# Nanobody mutants against a GatB/YqeY domain protein

The target is a GatB/YqeY domain-containing protein from Anaerolineae.

Target sequence: MNTQTQEPIRERLKIGLKAAMKARQHEVVSVLRSALSAIDNAEAVPLDASMVAVVGRLNEVARKELSEEQMRAIVQTEVDALKSSIADYQTLGKAEEAEQLQTQWEALNQYLF

Starting nanobody, numbered sequentially along the chain: QVQLQESGGGLVQAGGSLRLSCKASGIIFSLAMMTWYRQAPGKERELVALINSDGGTATVDSVKGRFTISRDNVQNTVYLEMNNLKPEDTAVYYCNARVFFLGAQYWGQGTQVTVSS

In silico complex, binder last:
């Protein structure tokens, strides 16, 4: 547990992604990109769909700014989906597939602490 | 809004066949891992088959050789072809989708399959 200082989860994920790319950890890169994309996708959602229908106006689509709590919730959902998939592969006797997902789960889950 | 709609269930005699469909909307289907589960009365929900985003499939031993999972990424639909059905296959069948960068898993409402002896 890190009790000294902690960057926002998005920044911690970005730092981890760069490190995983340098280390050529392909499964870790994949899962960290997935988590960052989920956060980015949630922020790109228009606040009001009628604003999107006004073509040619620069009264821009309002971006949803996510709190730290909201970003952590998105990451938690990714972690939960990984855990469900690990359980399925274990039931199917696909130990290698489950182990690869376990690596991804461990890599992503650490950011929730 | 994500929706998964199962169809194709019904009553069939033992030895018969059914094809279940699950049509997805509101997700990037081509990136989803699609899974079929089933739940018989008084039992816990159990895995039946899965198909990952690259088309790799797996089925549980109890249905291996009888059930086949497939997907159509143009129609955003996953299928479960069920052959040589047995009374123990009687259950509500549920479709499940996991798309990691959307951050969630999603469930359909279920479709009843009843196999009479």
């Amino acid at each position: 547990m890190n009790t000294q200082t902690q960057e926002p989860i998005r920044e911690r994920l970005k730092i981890g992604l760069k490190a995983a790319m340098k280390a050529r950890q392909h499964e870790v890169v994949s899962v960290l990109r997935s988590a960052l994309s989920a956060i980015d996708n949630a922020e790109a959602v228009p606040l009001d769909a009628s604003m999107v229908a006004v073509v040619g106006r620069l009264n821009e689509v309002a971006r949803k700014e996510l709190s730290e709590e909201q970003m952590r919730a998105i990451v938690q959902t990714e972690v939960d989906a990984l855990k469900s998939s690990i359980a399925d592969y274990q039931t199917l006797g696909k130990a290698e597939e489950a182990e690869q997902l376990q690596t991804q789960w461990e890599a992503l889950n650490q950011y929730l602490f | 809004q994500v929706q998964l709609q199962e169809s194709g269930g019904g009553l069939v005699q033992a030895g018969g066949s059914l094809r279940l469909s699950c049509k997805a909307s509101g997700i990037i289907f081509s990136l989803a891992m699609m899974t079929w589960y089933r739940q018989a009365p008084g039992k816990e929900r159990e895995l039946v088959a899965l198909i990952n985003s690259d088309g790799g499939t797996a089925t549980v031993d109890s249905v291996k050789g009888r059930f086949t999972i497939s997907r159509d990424n143009v129609q955003n639909t996953v299928y479960l072809e069920m052959n040589n059905l047995k009374p123990e296959d009687t259950a509500v069948y549920y479709c499940n989708a996991r798309v990691f960068f959307l951050g969630a898993q999603y469930w359909g409402q279920g479709t009843q399959v009843t196999v009479s002896s």

All structures and binding outcomes here are computer predictions, not measurements.

1. Q105Y changes a CDR3 glutamine that hydrogen-bonds to target Ser84. The mutant is expected to be a weaker binder than the starting design, which serves as the reference until a mutant improves on it. No reliable bound structure emerges, so loss of the hydrogen bond and the bulk of the ring are only possible explanations.

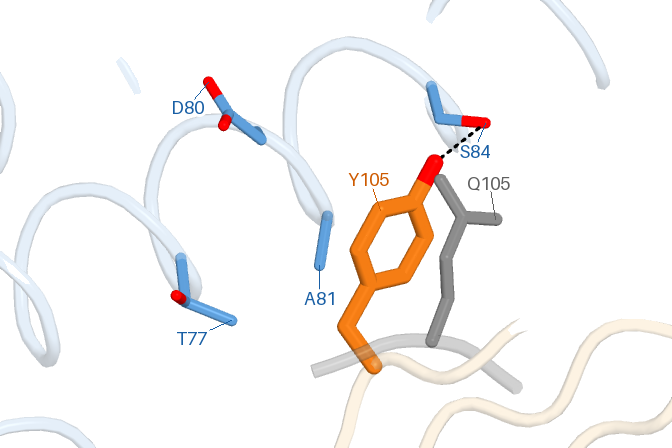
Q105Y near target Thr77, Asp80, Ala81 and Ser84, with the old side chain gray, the new one orange and target residues blue. Only one of the repeated predictions is pictured each time, with dashes for its possible hydrogen bonds; a bond that most other predictions lack is treated as absent in the text.

2. L50F replaces a CDR2 leucine that rests against target Tyr89 and Leu92. A weaker binder is expected, and Leu50 stays. The phenylalanine cannot be placed with confidence. Both residues are hydrophobic, so the problem may be the size and rigidity of the ring.

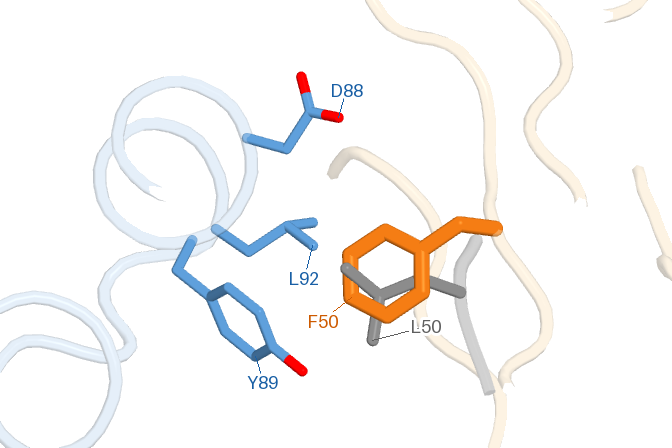
L50F beside target Asp88, Tyr89 and Leu92.

3. L50Y and G103V come together. Leu50 lies against target Tyr89 and Leu92, while the backbone of CDR3 Gly103 hydrogen-bonds to target Thr77 and Glu78. This mutant is expected to be a far weaker binder and is dropped. Its contacts are uncertain. Either larger side chain could crowd the target, and the pair does not separate their effects.

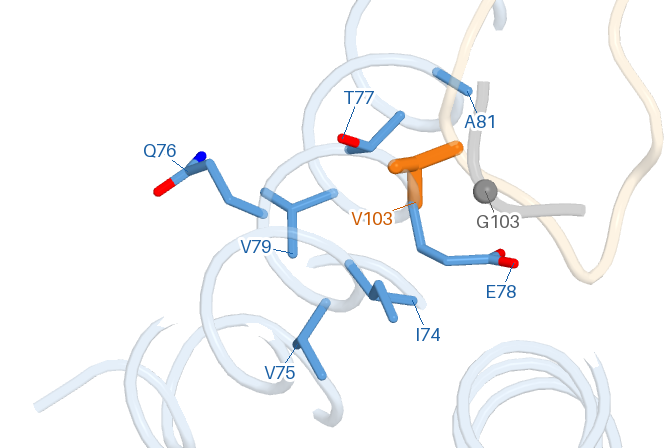
G103V overlaid on the reference pose, near target Ile74, Thr77 and Glu78.

4. G103S adds a small polar side chain where the binder's backbone bonds to target Thr77 and Glu78. The expectation is a weaker binder, so glycine remains. Ser103 contacts target Ile74 and Thr77, but both hydrogen bonds disappear, and binder Ala58 loses touch with target Lys94. Even a small side chain may push this loop out of position.

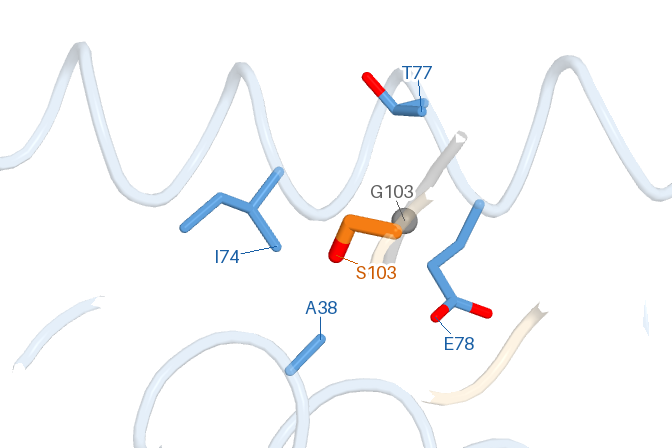
G103S with target Ala38, Ile74, Thr77 and Glu78.

5. R98G removes a CDR3 side chain that lies along target Ala81 and Ser84 and forms a salt bridge with target Asp88. The result is expected to be a much weaker binder, and the reference holds. No dependable complex is predicted. Glycine supplies neither charge nor side-chain packing and may also loosen the loop.

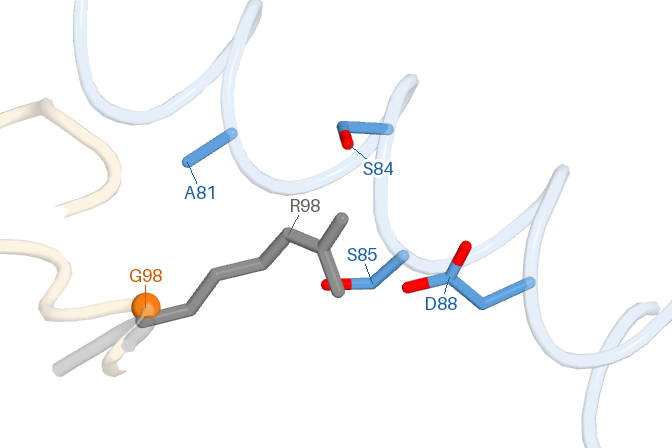
R98G facing target Ala81, Ser84, Ser85 and Asp88.

6. L50F is paired with F101L, altering the leucine against target Tyr89 and Leu92 and the CDR3 phenylalanine against target Ser34 and Ser37. A far weaker binder is expected, and neither mutation is kept. The binding geometry is unresolved. The setback exceeds that of L50F alone, suggesting that Leu101 adds a cost in this combination.

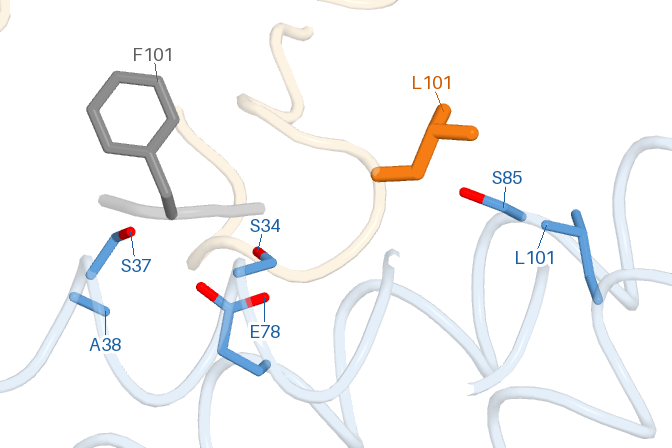
F101L overlaid on the reference pose, near target Ser34, Ser37, Ala38 and Glu78.

7. F101G removes the ring that contacts target Ser34 and Ser37. This mutant is expected to be a stronger binder and becomes the reference. The Gly101 backbone hydrogen-bonds to target Asn41 and Glu78, and binder Ala104 settles against target Thr77. In exchange, binder Ala58 leaves target Lys94, and binder Gly103 loses its bond to target Glu78. Glycine probably lets CDR3 adopt a shape whose backbone contacts are worth more than the ring's packing against two serines.

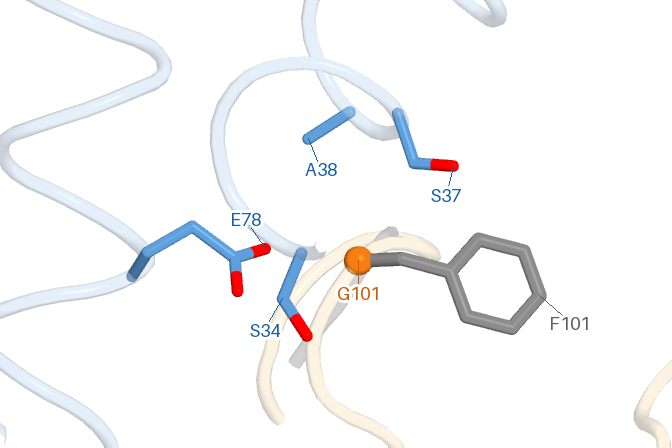
F101G beside target Ser34, Ser37, Ala38 and Glu78.

8. G101F and Q105E change the glycine bonded to target Asn41 and Glu78 and a glutamine that now only grazes target Ser84. Together they are expected to give a weaker binder, so both are discarded. Phe101 makes a backbone hydrogen bond to target Ser34 and contacts target Ser37, while Glu105 remains marginal. Binder Ala104 loses target Thr77. Undoing the glycine arrangement is a plausible cause, though the new negative charge may contribute.

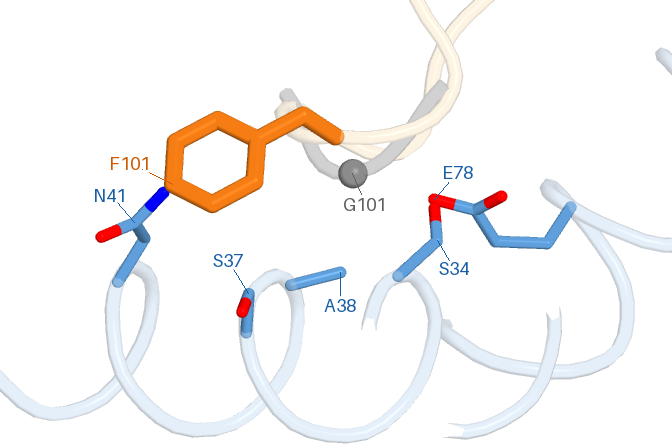
G101F among target Ser34, Ser37, Asn41 and Glu78.

9. L31R changes a CDR1 leucine with no consistent target contact, and L102A shortens a CDR3 leucine that leans on target Asn41. A stronger binder is expected, and both mutations join Gly101 in the reference. Arg31 also finds no steady partner, and Ala102 just brushes target Ala38 and Glu78. These contacts do not explain the gain, and neither mutation can be credited alone.

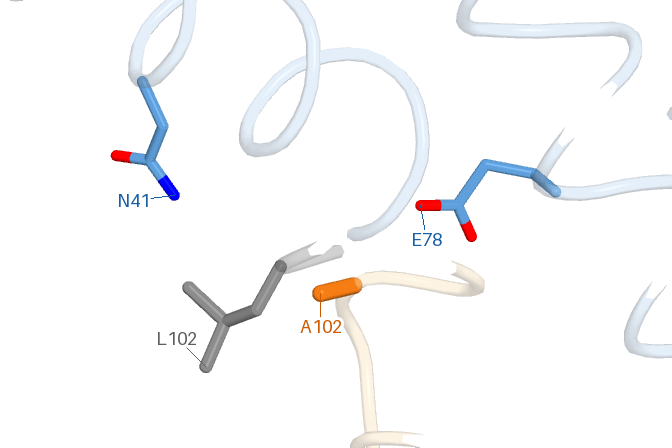
L102A near target Asn41 and Glu78.

10. T59D puts an acid in place of a CDR2 threonine that lightly touches target Leu92. The mutant is expected to be about as strong a binder as the reference, which keeps Thr59. Asp59 makes the same faint contact, so this position is probably too peripheral for the swap to matter.

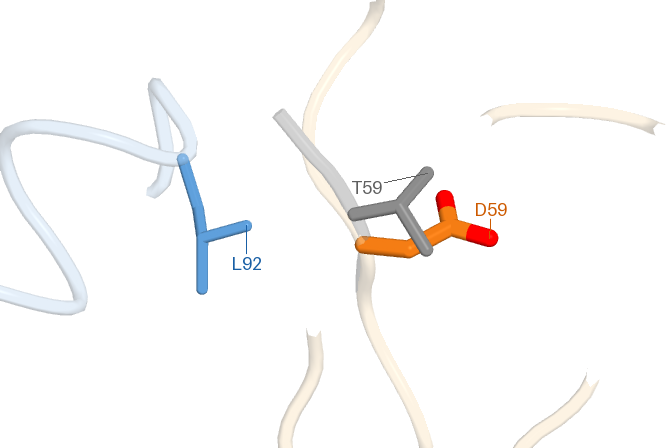
T59D next to target Leu92.

11. T35D and G103E introduce two acids. Thr35 in CDR1 grazes target Asp88, and Gly103 now only skims target Thr77 and Glu78. The pair is expected to make a much weaker binder and is not carried forward. The complex cannot be modelled confidently. Each new acid would sit near a target acid, so repulsion at either site is plausible, as is crowding at binder position 103.

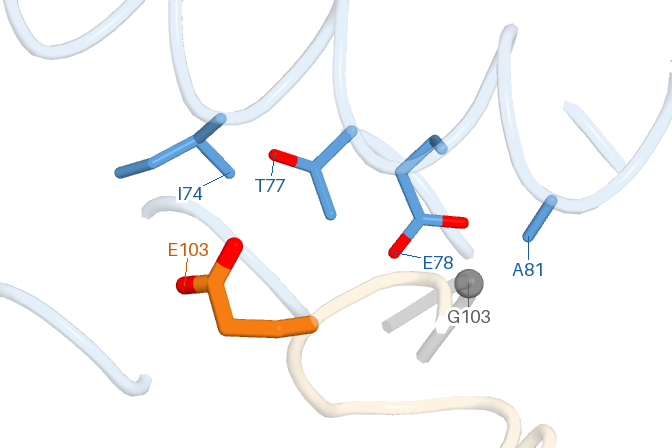
G103E overlaid on the reference pose, near target Ile74, Thr77, Glu78 and Ala81.

12. G56L adds a side chain at a CDR2 position with no stable target contact. The expected result is a stronger binder, and Leu56 enters the reference. It packs against target Glu97, probably along the nonpolar stem of that side chain, which would extend the edge of the interface.

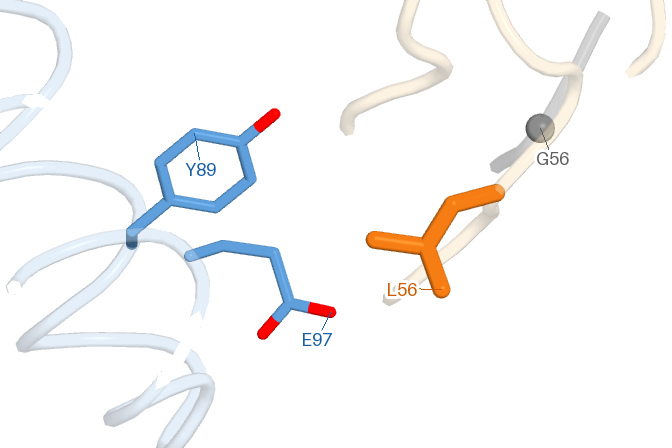
G56L with target Tyr89 and Glu97.

13. R98L replaces the arginine that now lies against target Ser84 and Ser85 and still pairs with target Asp88. This mutant is expected to be a weaker binder, so Arg98 stays. Leu98 contacts target Ala81, and hydrogen bonds return between the binder's Gly103 backbone and target Glu78 and between binder Gln105 and target Ser84. These gains apparently do not make up for the salt bridge.

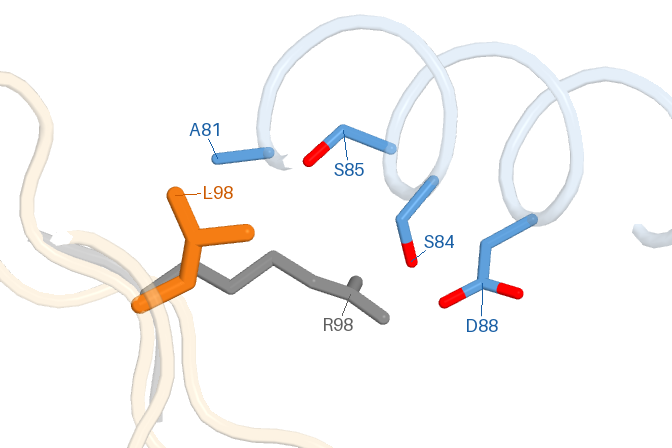
R98L opposite target Ala81, Ser84, Ser85 and Asp88.

14. A58K lengthens a CDR2 alanine that sits against target Leu92 and Lys94 in the current reference. A far weaker binder is expected, and alanine is retained. There is no trustworthy structure to inspect, but lysine may both overfill the space and repel target Lys94.

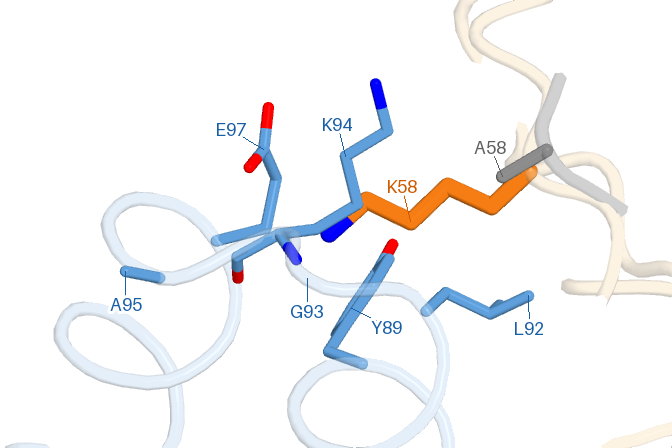
A58K overlaid on the reference pose, near target Tyr89, Leu92, Lys94 and Glu97.

15. L56Y exchanges the leucine against target Glu97 for an aromatic residue. The mutant is expected to be a weaker binder, leaving the reference unchanged. Tyr56 hydrogen-bonds to target Lys94 instead of packing against Glu97, and binder Asn52 loses its hydrogen bond to target Tyr89. The ring may shift CDR2 enough to cost more than its new bond provides.

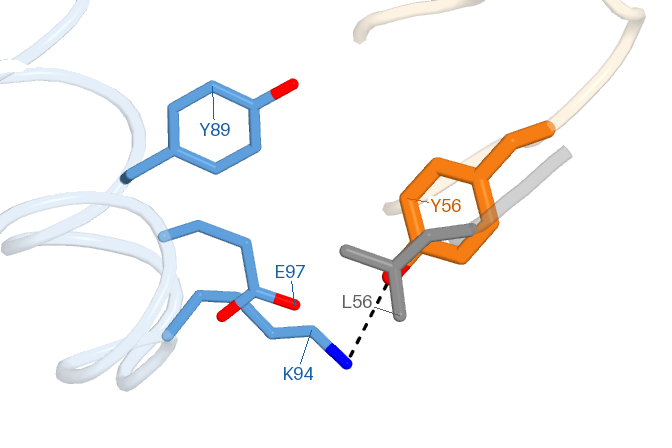
L56Y beside target Tyr89, Lys94 and Glu97.

16. G103D places an acid at the glycine that skims target Thr77 and Glu78. The expectation is a much weaker binder, and Gly103 stays. The new contacts are uncertain. Every mutant with a side chain here has fared worse, which suggests limited room or a need for glycine's flexibility, with repulsion from target Glu78 a possible extra cost.

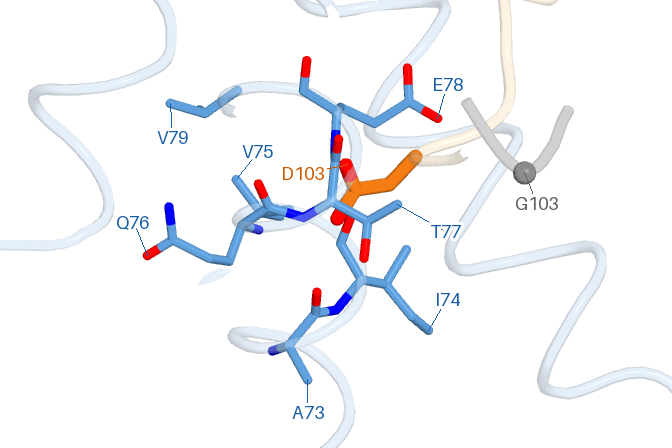
G103D overlaid on the reference pose, along target Ile74, Thr77 and Glu78.

17. R98D reverses the charge of the residue that contacts target Ser84 and Ser85 and bridges to target Asp88. It is expected to yield a far weaker binder and is set aside. No convincing pose is found, but attraction to Asp88 presumably turns into repulsion. The milder loss with leucine suggests that nonpolar packing also counts here.

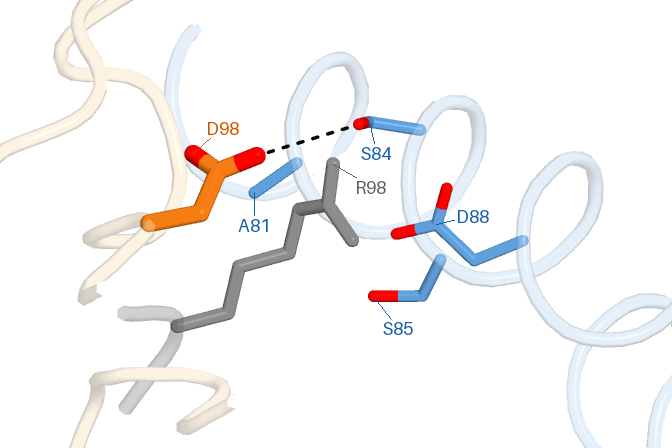
R98D facing target Ala81, Ser84, Ser85 and Asp88.

18. L50Y, now alone, replaces the leucine against target Tyr89 and Leu92. The mutant is expected to be a much weaker binder, and the reference stands. Its placement is unreliable. As with phenylalanine, the ring probably fits poorly, and burying a hydroxyl could add to the penalty.

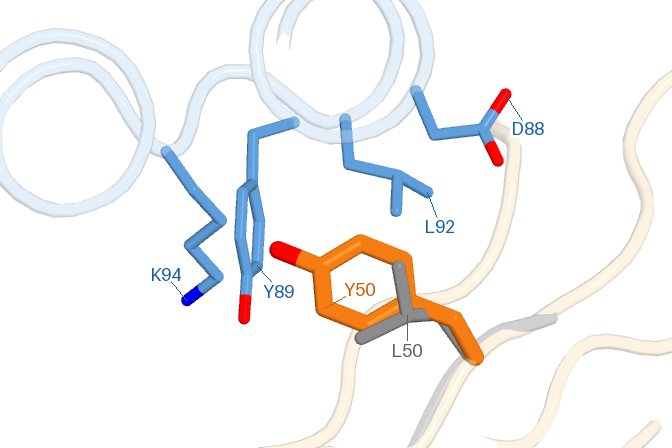
L50Y overlaid on the reference pose, near target Asp88, Tyr89, Leu92 and Lys94.

The best design is mutant 12, carrying L31R, G56L, F101G and L102A. It is expected to be a far stronger binder than the starting nanobody, with moderate confidence in its modelled interface.

Final sequence: QVQLQESGGGLVQAGGSLRLSCKASGIIFSRAMMTWYRQAPGKERELVALINSDGLTATVDSVKGRFTISRDNVQNTVYLEMNNLKPEDTAVYYCNARVFGAGAQYWGQGTQVTVSS

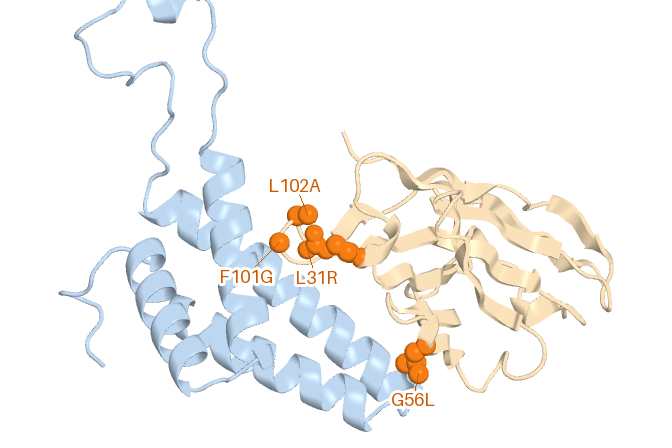
The final complex, with the target pale blue, the binder pale orange and side chains that differ from the start as orange spheres.

The predictions favor a binder that covers the target's helical surface from Thr77 to Leu92. At its centre, target Asp88 takes a salt bridge from binder Arg98 and a hydrogen bond from framework Tyr37. Position 98 does best with its long, positive side chain, which outperforms leucine, glycine and aspartate.

Around target Tyr89, Leu92, Lys94 and Glu97, the predictions favor aliphatic side chains: leucine at binder positions 50 and 56 and a small alanine at 58. Binder Met33, Leu47 and Asn52 add contacts nearby, and binder Phe100 covers target Ala81 and Leu82, although these four and Tyr37 are untested.

The tip of CDR3 is predicted to do best with small residues. Gly101 offers its backbone to target Glu78, position 103 favors glycine, and Ala104 rests on target Thr77. Binder Arg31 and Ala102 are supported only as a pair. The changes to avoid in the binder are aromatic rings at 50 or 56, lysine at 58, tyrosine at 105, loss of Arg98, and a side chain at 103, especially an acidic one near target Glu78.